User: The target is the pyrroloquinoline quinone biosynthesis protein PqqD.
Target sequence: MLRKNKPKKRRLPTIDEFLKYIPKRADLEWSTNQEGLVEIKMEKFSSNFGKSFLKVIKKENYFTANMDKYGSLVWKNSDGKKTVKEILKIMEKEFPKQENLDQRLILFLQQMNSLRYINL
Starting binder, which is the first baseline: MEERRFDLARFLSGPAMPGPPDDPEVAAQQFEVMAEDFGIPEDLVEDFLRALEENPGVPASELFNRYQRELWRRYYEAMQ

Co-folded model of the target and the binder:
Amino acid sequence: MLRKNKPKKRRLPTIDEFLKYIPKRADLEWSTNQEGLVEIKMEKFSSNFGKSFLKVIKKENYFTANMDKYGSLVWKNSDGKKTVKEILKIMEKEFPKQENLDQRLILFLQQMNSLRYINL
Amino acid sequence: MEERRFDLARFLSGPAMPGPPDDPEVAAQQFEVMAEDFGIPEDLVEDFLRALEENPGVPASELFNRYQRELWRRYYEAMQ
């Protein structure tokens, strides 16, 4: 059975607006492995909202989110003190031959915000 | 007059986004959350869940990345 589309709730920022955001890691347990890559302990979502505010409380299992080199750099620098533009400059210095880093960073941060890893 | 826009063709043909989930349960939960947040029709979510069930030998991260590309294509095309 097909469900109806839910209304869009997100405002779509322009690239210039997004560059001014100051991302901050959610208060999650995390560490780096021997290669310097970030590992984050995260609660699983439930299919029925997963929050006590919705009157359904489930005991969630945890999983480890493993970041690659790009995600690790973004995570470490999403400290609530740097704009996205400043993080982009750090990425460009670290990955000088990678193209399209601005779009990749913005999409990554939108994903991380939707999944509650990073607050924008 | 031109506005800065995402290069969807380049993104859709490029490497996978960092951090795709490997656990099918986590992949399904995360995809559902993302589709809801970005206003994506349930048919794409249903297709992804079916792909996970029908392809247990394919890494969940590979399936997630295929369907995530379609999710982003729909999201940004709706805003054009």
């Amino acid at each position: 059975m097909l469900r109806k589309n839910k209304p869009k709730k997100r405002r779509l920022p322009t690239i210039d607006e997004f560059l001014k955001y100051i991302p901050k890691r959610a208060d999650l347990e995390w560490s780096t492995n021997q290669e310097g890559l970030v590992e984050i302990k995260m609660e699983k979502f439930s299919s029925n909202f997963g929050k006590s505010f919705l009157k359904v409380i489930k005991k969630e299992n945890y999983f480890t989110a493993n970041m690659d080199k790009y995600g690790s750099l973004v995570w470490k620098n999403s400290d609530g003190k740097k704009t996205v533009k400043e993080i982009l400059k750090i990425m460009e210095k670290e990955f000088p031959k990678q193209e399209n880093l601005d779009q990749r960073l913005i999409l990554f941060l939108q994903q991380m915000n939707s999944l509650r890893y990073i607050n924008l | 007059m031109e506005e800065r826009r995402f290069d969807l063709a380049r993104f859709l043909s490029g490497p996978a986004m960092p951090g795709p989930p490997d656990d099918p349960e986590v992949a399904a939960q995360q995809f559902e959350v993302m589709a809801e947040d970005f206003g994506i029709p349930e048919d794409l979510v249903e297709d992804f869940l079916r792909a996970l069930e029908e392809n247990p030998g394919v890494p969940a991260s590979e399936l997630f990345n295929r369907y995530q590309r379609e999710l982003w294509r729909r999201y940004y095309e709706a805003m054009q």
Everything said here about structure or binding comes from structure prediction; none of it has been measured. Would the Gln30→Ile variant be a stronger or a weaker candidate for binding the target?

Reply: Weaker, by prediction, so the baseline stays. Gln30, in the binder's second helix, lies against target Phe45 and Leu115 and hydrogen-bonds to target Tyr117. Ile30 keeps Leu115 and reaches target Gln111, but loses Phe45 and the hydrogen bond, and the whole pose shifts. A likely reason is that isoleucine's side chain cannot hydrogen-bond to Tyr117.

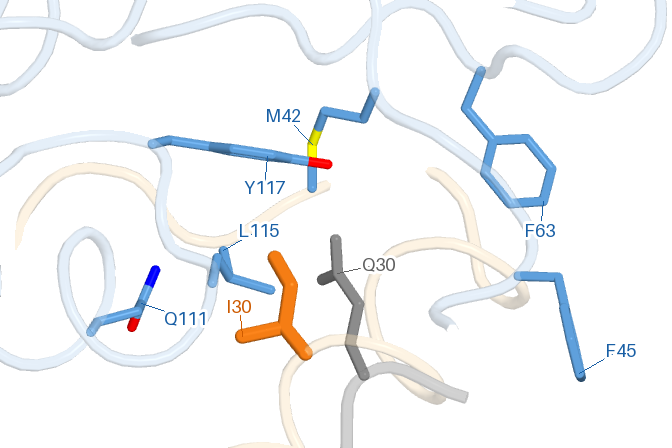
Gln30→Ile, with the old side chain gray, the new one orange and target residues, including Phe45, Leu115 and Tyr117, blue. The close-ups each come from a single predicted structure, whose polar contacts are dashed; the discussion ignores those that don't recur across predictions.

User: Does Met17→Gly do anything to predicted binding at all?

Reply: Not really; it is predicted to be neutral, and the baseline is kept. Met17 sits in the loop between the binder's first two helices, where it touches only target Leu107. Gly17 has no side chain to offer and makes no steady contact. Perhaps one isolated contact counts for little.

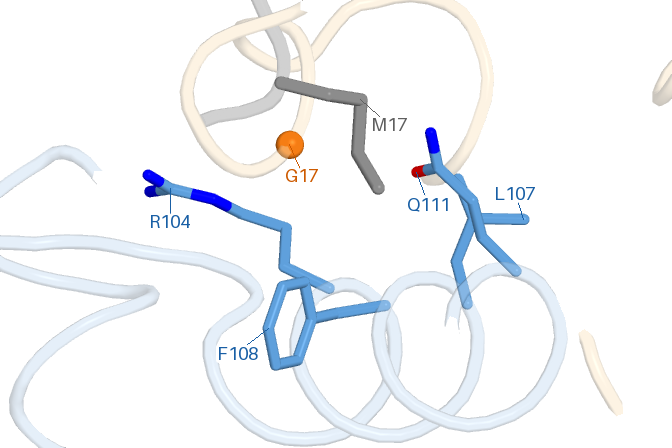
Met17→Gly, shown with target Arg104, Leu107, Phe108 and Gln111.

User: We need to decide which designs to keep. Should the Pro18→Leu variant bind the target worse than the baseline?

Reply: No, it is predicted to bind better, and it becomes the new baseline. Pro18, in the same loop, rests on target Phe108. Leu18 instead reaches target Met67, Met112 and Tyr117. The pose shifts, so neighboring Met17 now pairs backbone to backbone with target Asp68 and touches Tyr70 and Gly71, while binder Asp7 loses a hydrogen bond to Gln103. Leucine's greasy side chain probably suits this largely hydrophobic patch.

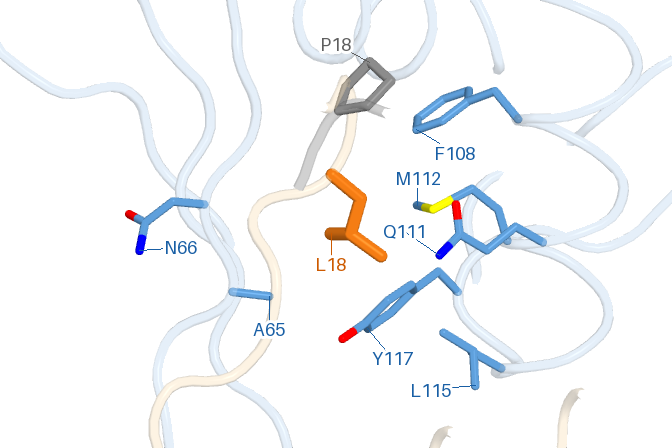
Pro18→Leu, shown with target residues including Phe108, Met112 and Tyr117.

User: Is Phe38→Asp a neutral change as far as binding goes?

Reply: Yes, neutral by prediction, and the baseline is unchanged. Phe38, in the second helix, lies against target Gln110 and Ser114; Asp38 leaves both and only grazes target Arg10. As the pose shifts, binder Glu25 gains a salt bridge to target Lys44, but Leu18 loses Tyr117. These gains and losses may roughly cancel.

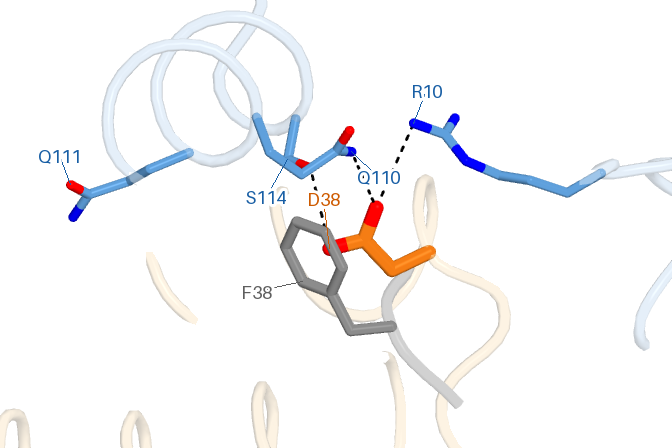
Phe38→Asp, shown with target Arg10, Gln110, Gln111 and Ser114.

User: After Phe38→Tyr, does the binder bind the target more or less avidly?

Reply: Less avidly, the prediction says, so Phe38 stays in the baseline. Yet Tyr38 still touches target Gln110 and Ser114, and its side chain adds a hydrogen bond to the backbone of Gln110. Nearby, binder Gln29 gains a hydrogen bond to the backbone of target Phe45, while Glu25 loses its contact there. The contacts don't explain the result.

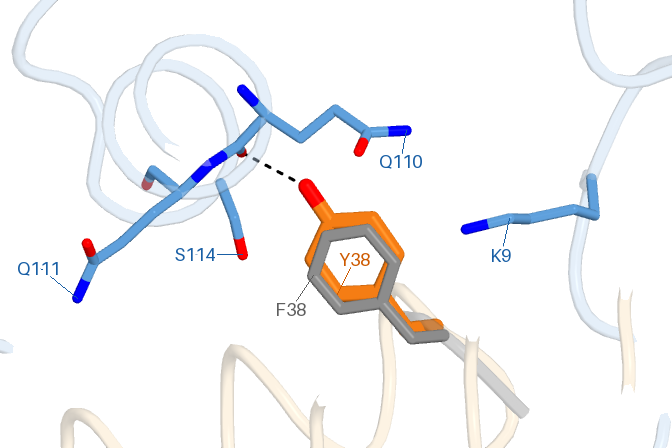
Phe38→Tyr, shown with target Lys9, Gln110, Gln111 and Ser114.

User: Would the Asp37→Pro variant be a stronger or a weaker candidate?

Reply: Much weaker, by prediction, and the baseline is retained. Asp37, in the second helix, touches target Ser114 and hydrogen-bonds to it. Pro37 keeps the touch but not the bond. The pose shifts, costing binder Leu18 its contact with target Tyr117 and Gln30 its contact with Leu115. Proline fits poorly inside a helix, which may be why the damage spreads.

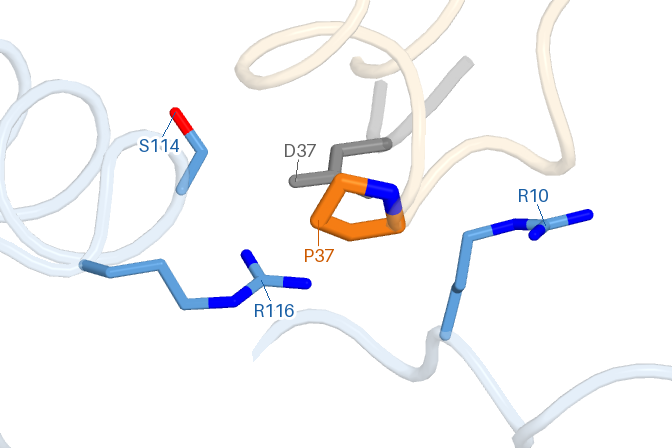
Asp37→Pro, shown with target Arg10, Ser114 and Arg116.

User: Does Leu18→Tyr do anything to predicted binding?

Reply: Not really; it comes out neutral, and the baseline keeps Leu18. Tyr18 holds on to target Met67, Met112 and Tyr117, adds Phe108, Gln111 and Leu115, and hydrogen-bonds to Tyr117. In exchange, binder Met17 loses its backbone pairing with target Asp68, and Gly19 loses its own with Asn66. The larger side chain's extra contacts may be offset by those losses.

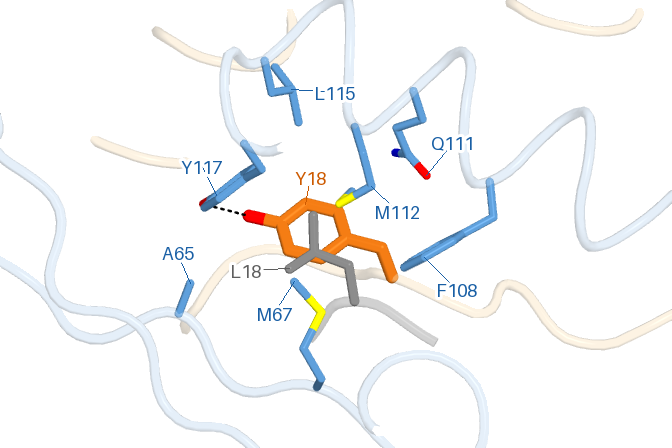
Leu18→Tyr, shown with target residues including Met67, Phe108, Met112 and Tyr117.

User: Should the Tyr76→Met variant bind worse than the baseline?

Reply: Yes, far worse by prediction, so it is not carried forward. Tyr76, in the binder's last helix, lies on target Leu107. Met76 keeps that contact and adds Gln103, but the pose shifts and binder Met17 lets go of target Asp68, Tyr70 and Gly71. The loss of an aromatic ring may matter, though the contacts at position 76 itself don't show why.

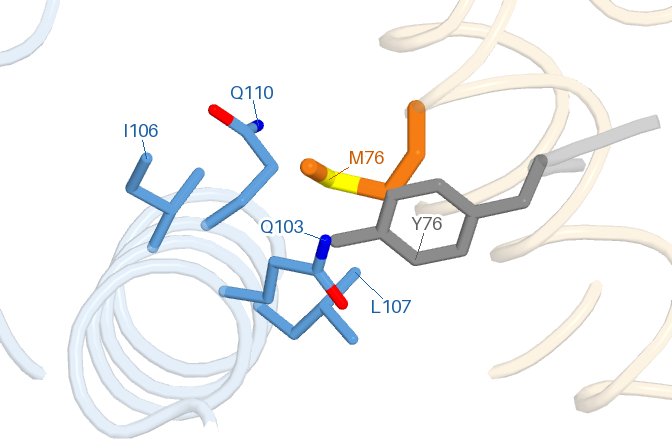
Tyr76→Met, shown with target Gln103, Ile106, Leu107 and Gln110.

User: Is Arg10→Gln a neutral change as far as binding goes?

Reply: No, it is predicted to be beneficial, and it joins Leu18 in the new baseline. Arg10, in the first helix, had a salt bridge to target Glu99 in the starting design, but makes no steady contact in the baseline tested here. Gln10 merely grazes target Asn100, and binder Glu25 loses Phe45. The contacts leave the gain unexplained.

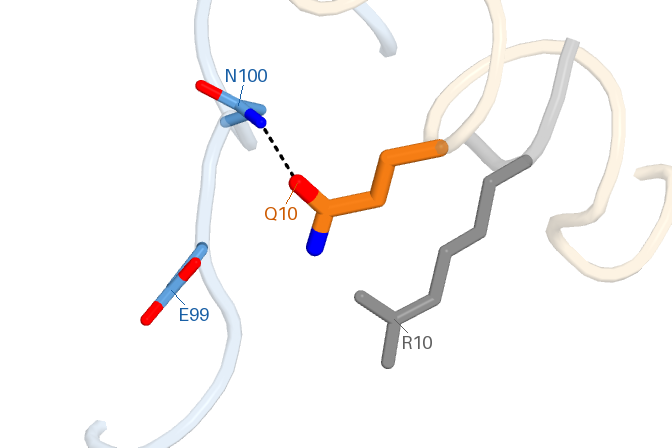
Arg10→Gln, shown with target Glu99 and Asn100.

User: After Phe38→Glu, does the binder bind more or less avidly?

Reply: Less avidly, by prediction, and the baseline stands. Phe38 touches target Gln110 and Ser114. Glu38 keeps Ser114, now with a hydrogen bond, but drops Gln110. The pose shifts, binder Asp37 loses its own hydrogen bond to Ser114, and Trp72 leaves Leu107. The new bond may simply replace Asp37's while the nonpolar contact is lost.

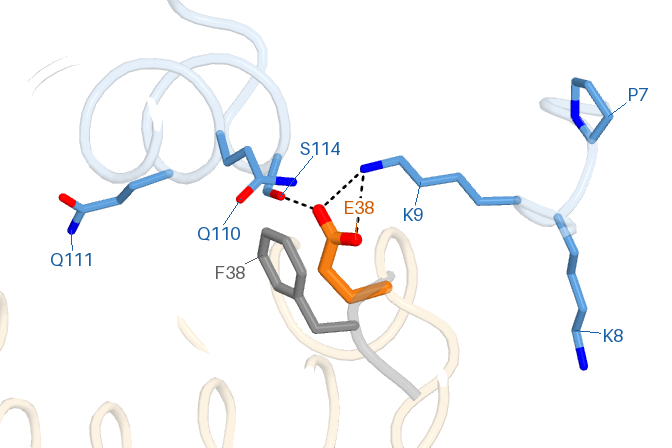
Phe38→Glu, shown with target residues including Lys8, Lys9, Gln110 and Ser114.

User: Would the Leu18→Arg variant be a stronger or a weaker candidate?

Reply: Much weaker, it is predicted, so Leu18 remains. In the current baseline Leu18 rests on target Met67, Phe108, Gln111 and Met112. Arg18 only brushes Asn66, Met67, Asp68 and Phe108, and the pose shifts. A charged side chain is probably a poor match for a mostly hydrophobic patch.

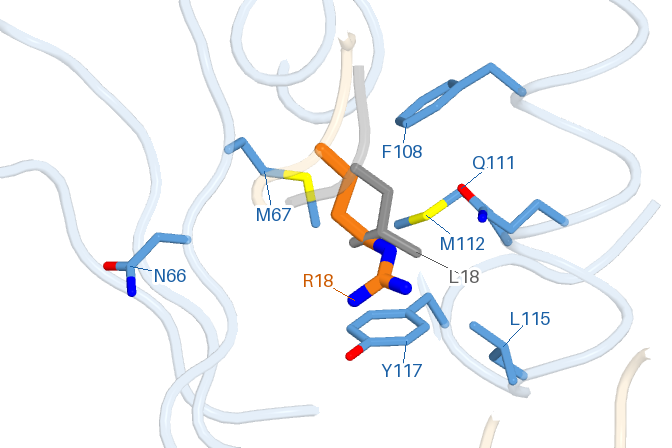
Leu18→Arg, shown with target residues including Met67, Phe108, Met112 and Tyr117.

User: Does Met17→Lys do anything to predicted binding?

Reply: Yes, it weakens it greatly, and the baseline keeps Met17. Since Leu18 came in, Met17 has been well buried: it touches target Asp68, Tyr70, Gly71, Arg104 and Phe108 and pairs with Asp68's backbone. Lys17 barely meets Asp68 and loses the rest. Lysine's charge probably suits neither the greasy surroundings nor nearby Arg104.

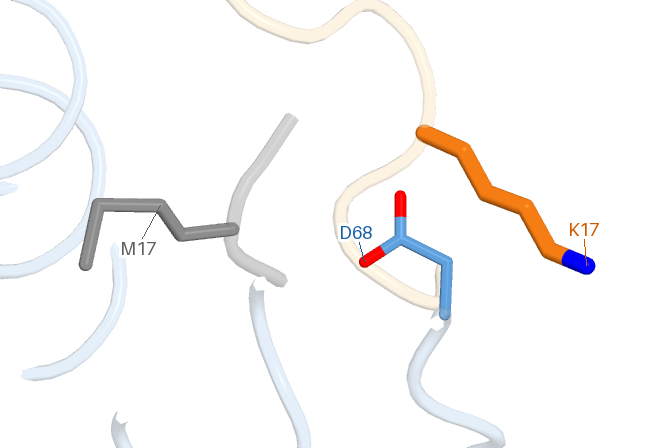
Met17→Lys, with the old binder laid onto the new pose and target Asp68 drawn.

User: Gln30→Ile again, now on the current baseline: should it bind worse?

Reply: Yes, far worse by prediction, and Gln30 is kept. Gln30 touches target Leu115 and hydrogen-bonds to Tyr117; Ile30 retains only Leu115. The pose shifts, and binder Met17 and Leu18 lose target Gly71 and Met67 respectively. As before, the missing hydrogen bond is the likeliest reason.

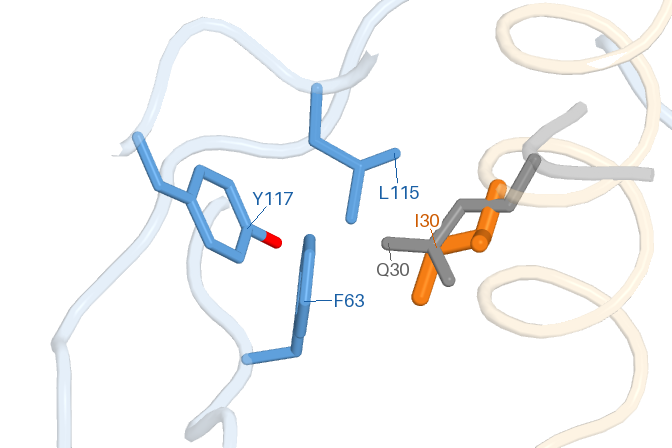
Gln30→Ile on the later baseline, shown with target Phe63, Leu115 and Tyr117.

User: Is Trp72→Tyr a neutral change?

Reply: No, it is predicted to be detrimental, so the baseline does not change. Trp72, in the last helix, lies across target Leu107 and Gln111. Tyr72 keeps Leu107 and exchanges its packing against Gln111 for a hydrogen bond, while binder Met79 loses target Leu12. Tyrosine's smaller aromatic surface may cover this spot less well.

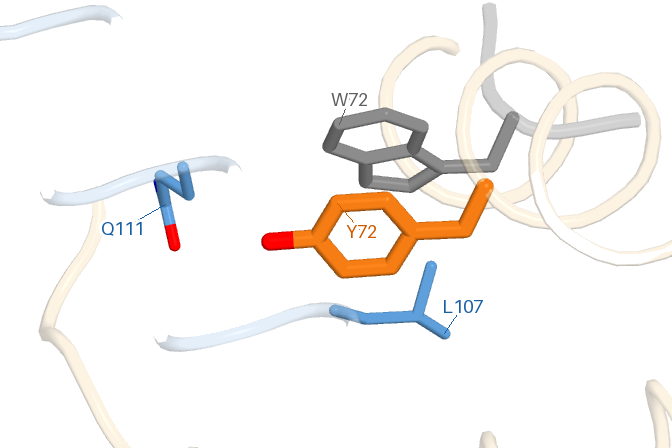
Trp72→Tyr, shown with target Leu107 and Gln111.

User: After Ile40→Ala, does the binder bind more or less avidly?

Reply: Apparently neither; predicted binding looks unchanged, and the baseline stays. Ile40, in the loop after the second helix, makes no steady contact with the target, and neither does Ala40. Trimming a side chain that isn't at the interface would be expected to matter little.

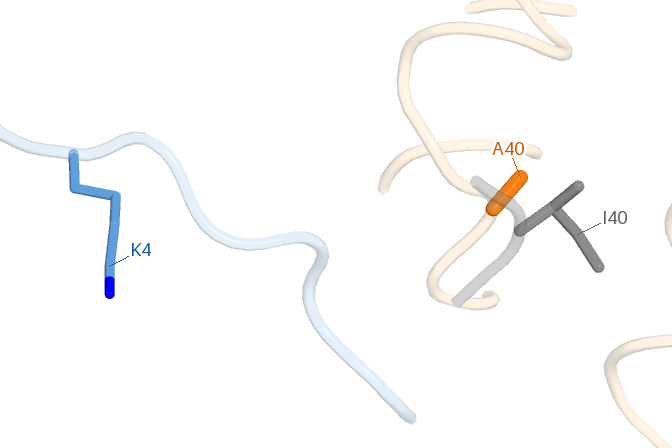
Ile40→Ala, shown with target Lys4.

User: Would the Met17→Trp variant be a stronger or a weaker candidate?

Reply: Stronger, by prediction, and it becomes the baseline. Trp17 keeps every target contact Met17 had, including the backbone pairing with Asp68, and adds Val74, Met91, Leu101 and Leu105. Binder Phe11 also gains a backbone hydrogen bond to target Arg104. Tryptophan's large aromatic side chain probably fills this hydrophobic pocket more fully.

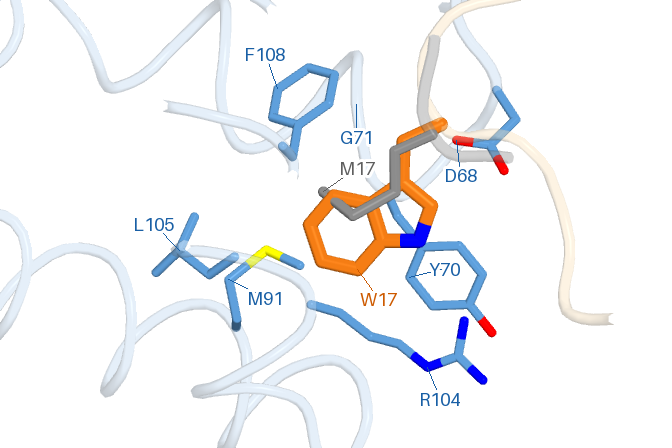
Met17→Trp, shown with target residues including Asp68, Tyr70, Met91, Leu105 and Phe108.

User: Which design is best overall?

Reply: This last one, carrying Arg10→Gln, Met17→Trp and Pro18→Leu. It is predicted to bind far better than the starting design.
Final binder: MEERRFDLAQFLSGPAWLGPPDDPEVAAQQFEVMAEDFGIPEDLVEDFLRALEENPGVPASELFNRYQRELWRRYYEAMQ

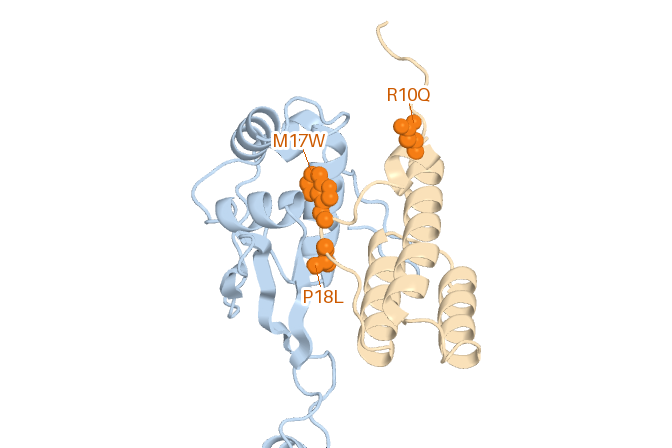
The whole final complex, target pale blue and binder pale orange, with the changed side chains at positions 10, 17 and 18 as orange spheres.

User: So what does this target want from a binder?

Reply: The predictions favor a greasy loop at binder positions 17 and 18. Position 17 wants a large hydrophobic side chain: Trp beats Met, and Lys fares very badly. Gly was harmless there, but only before Leu18 arrived and Met17 became buried. Position 18 favors Leu, with Tyr equivalent, over Pro; Arg is to be avoided.

In the second helix, keep Gln30, whose hydrogen bond to target Tyr117 Ile cannot replace, and Asp37, which bonds to target Ser114; avoid proline there. Position 38 is less clear: Phe and Asp come out level, while Tyr and Glu are worse, so a new hydrogen bond is no guarantee of a gain.

In the last helix, keep the aromatics Trp72 and Tyr76 over target Leu107. Gln is favored over Arg at position 10, for reasons the contacts don't show, and position 40 tolerates trimming.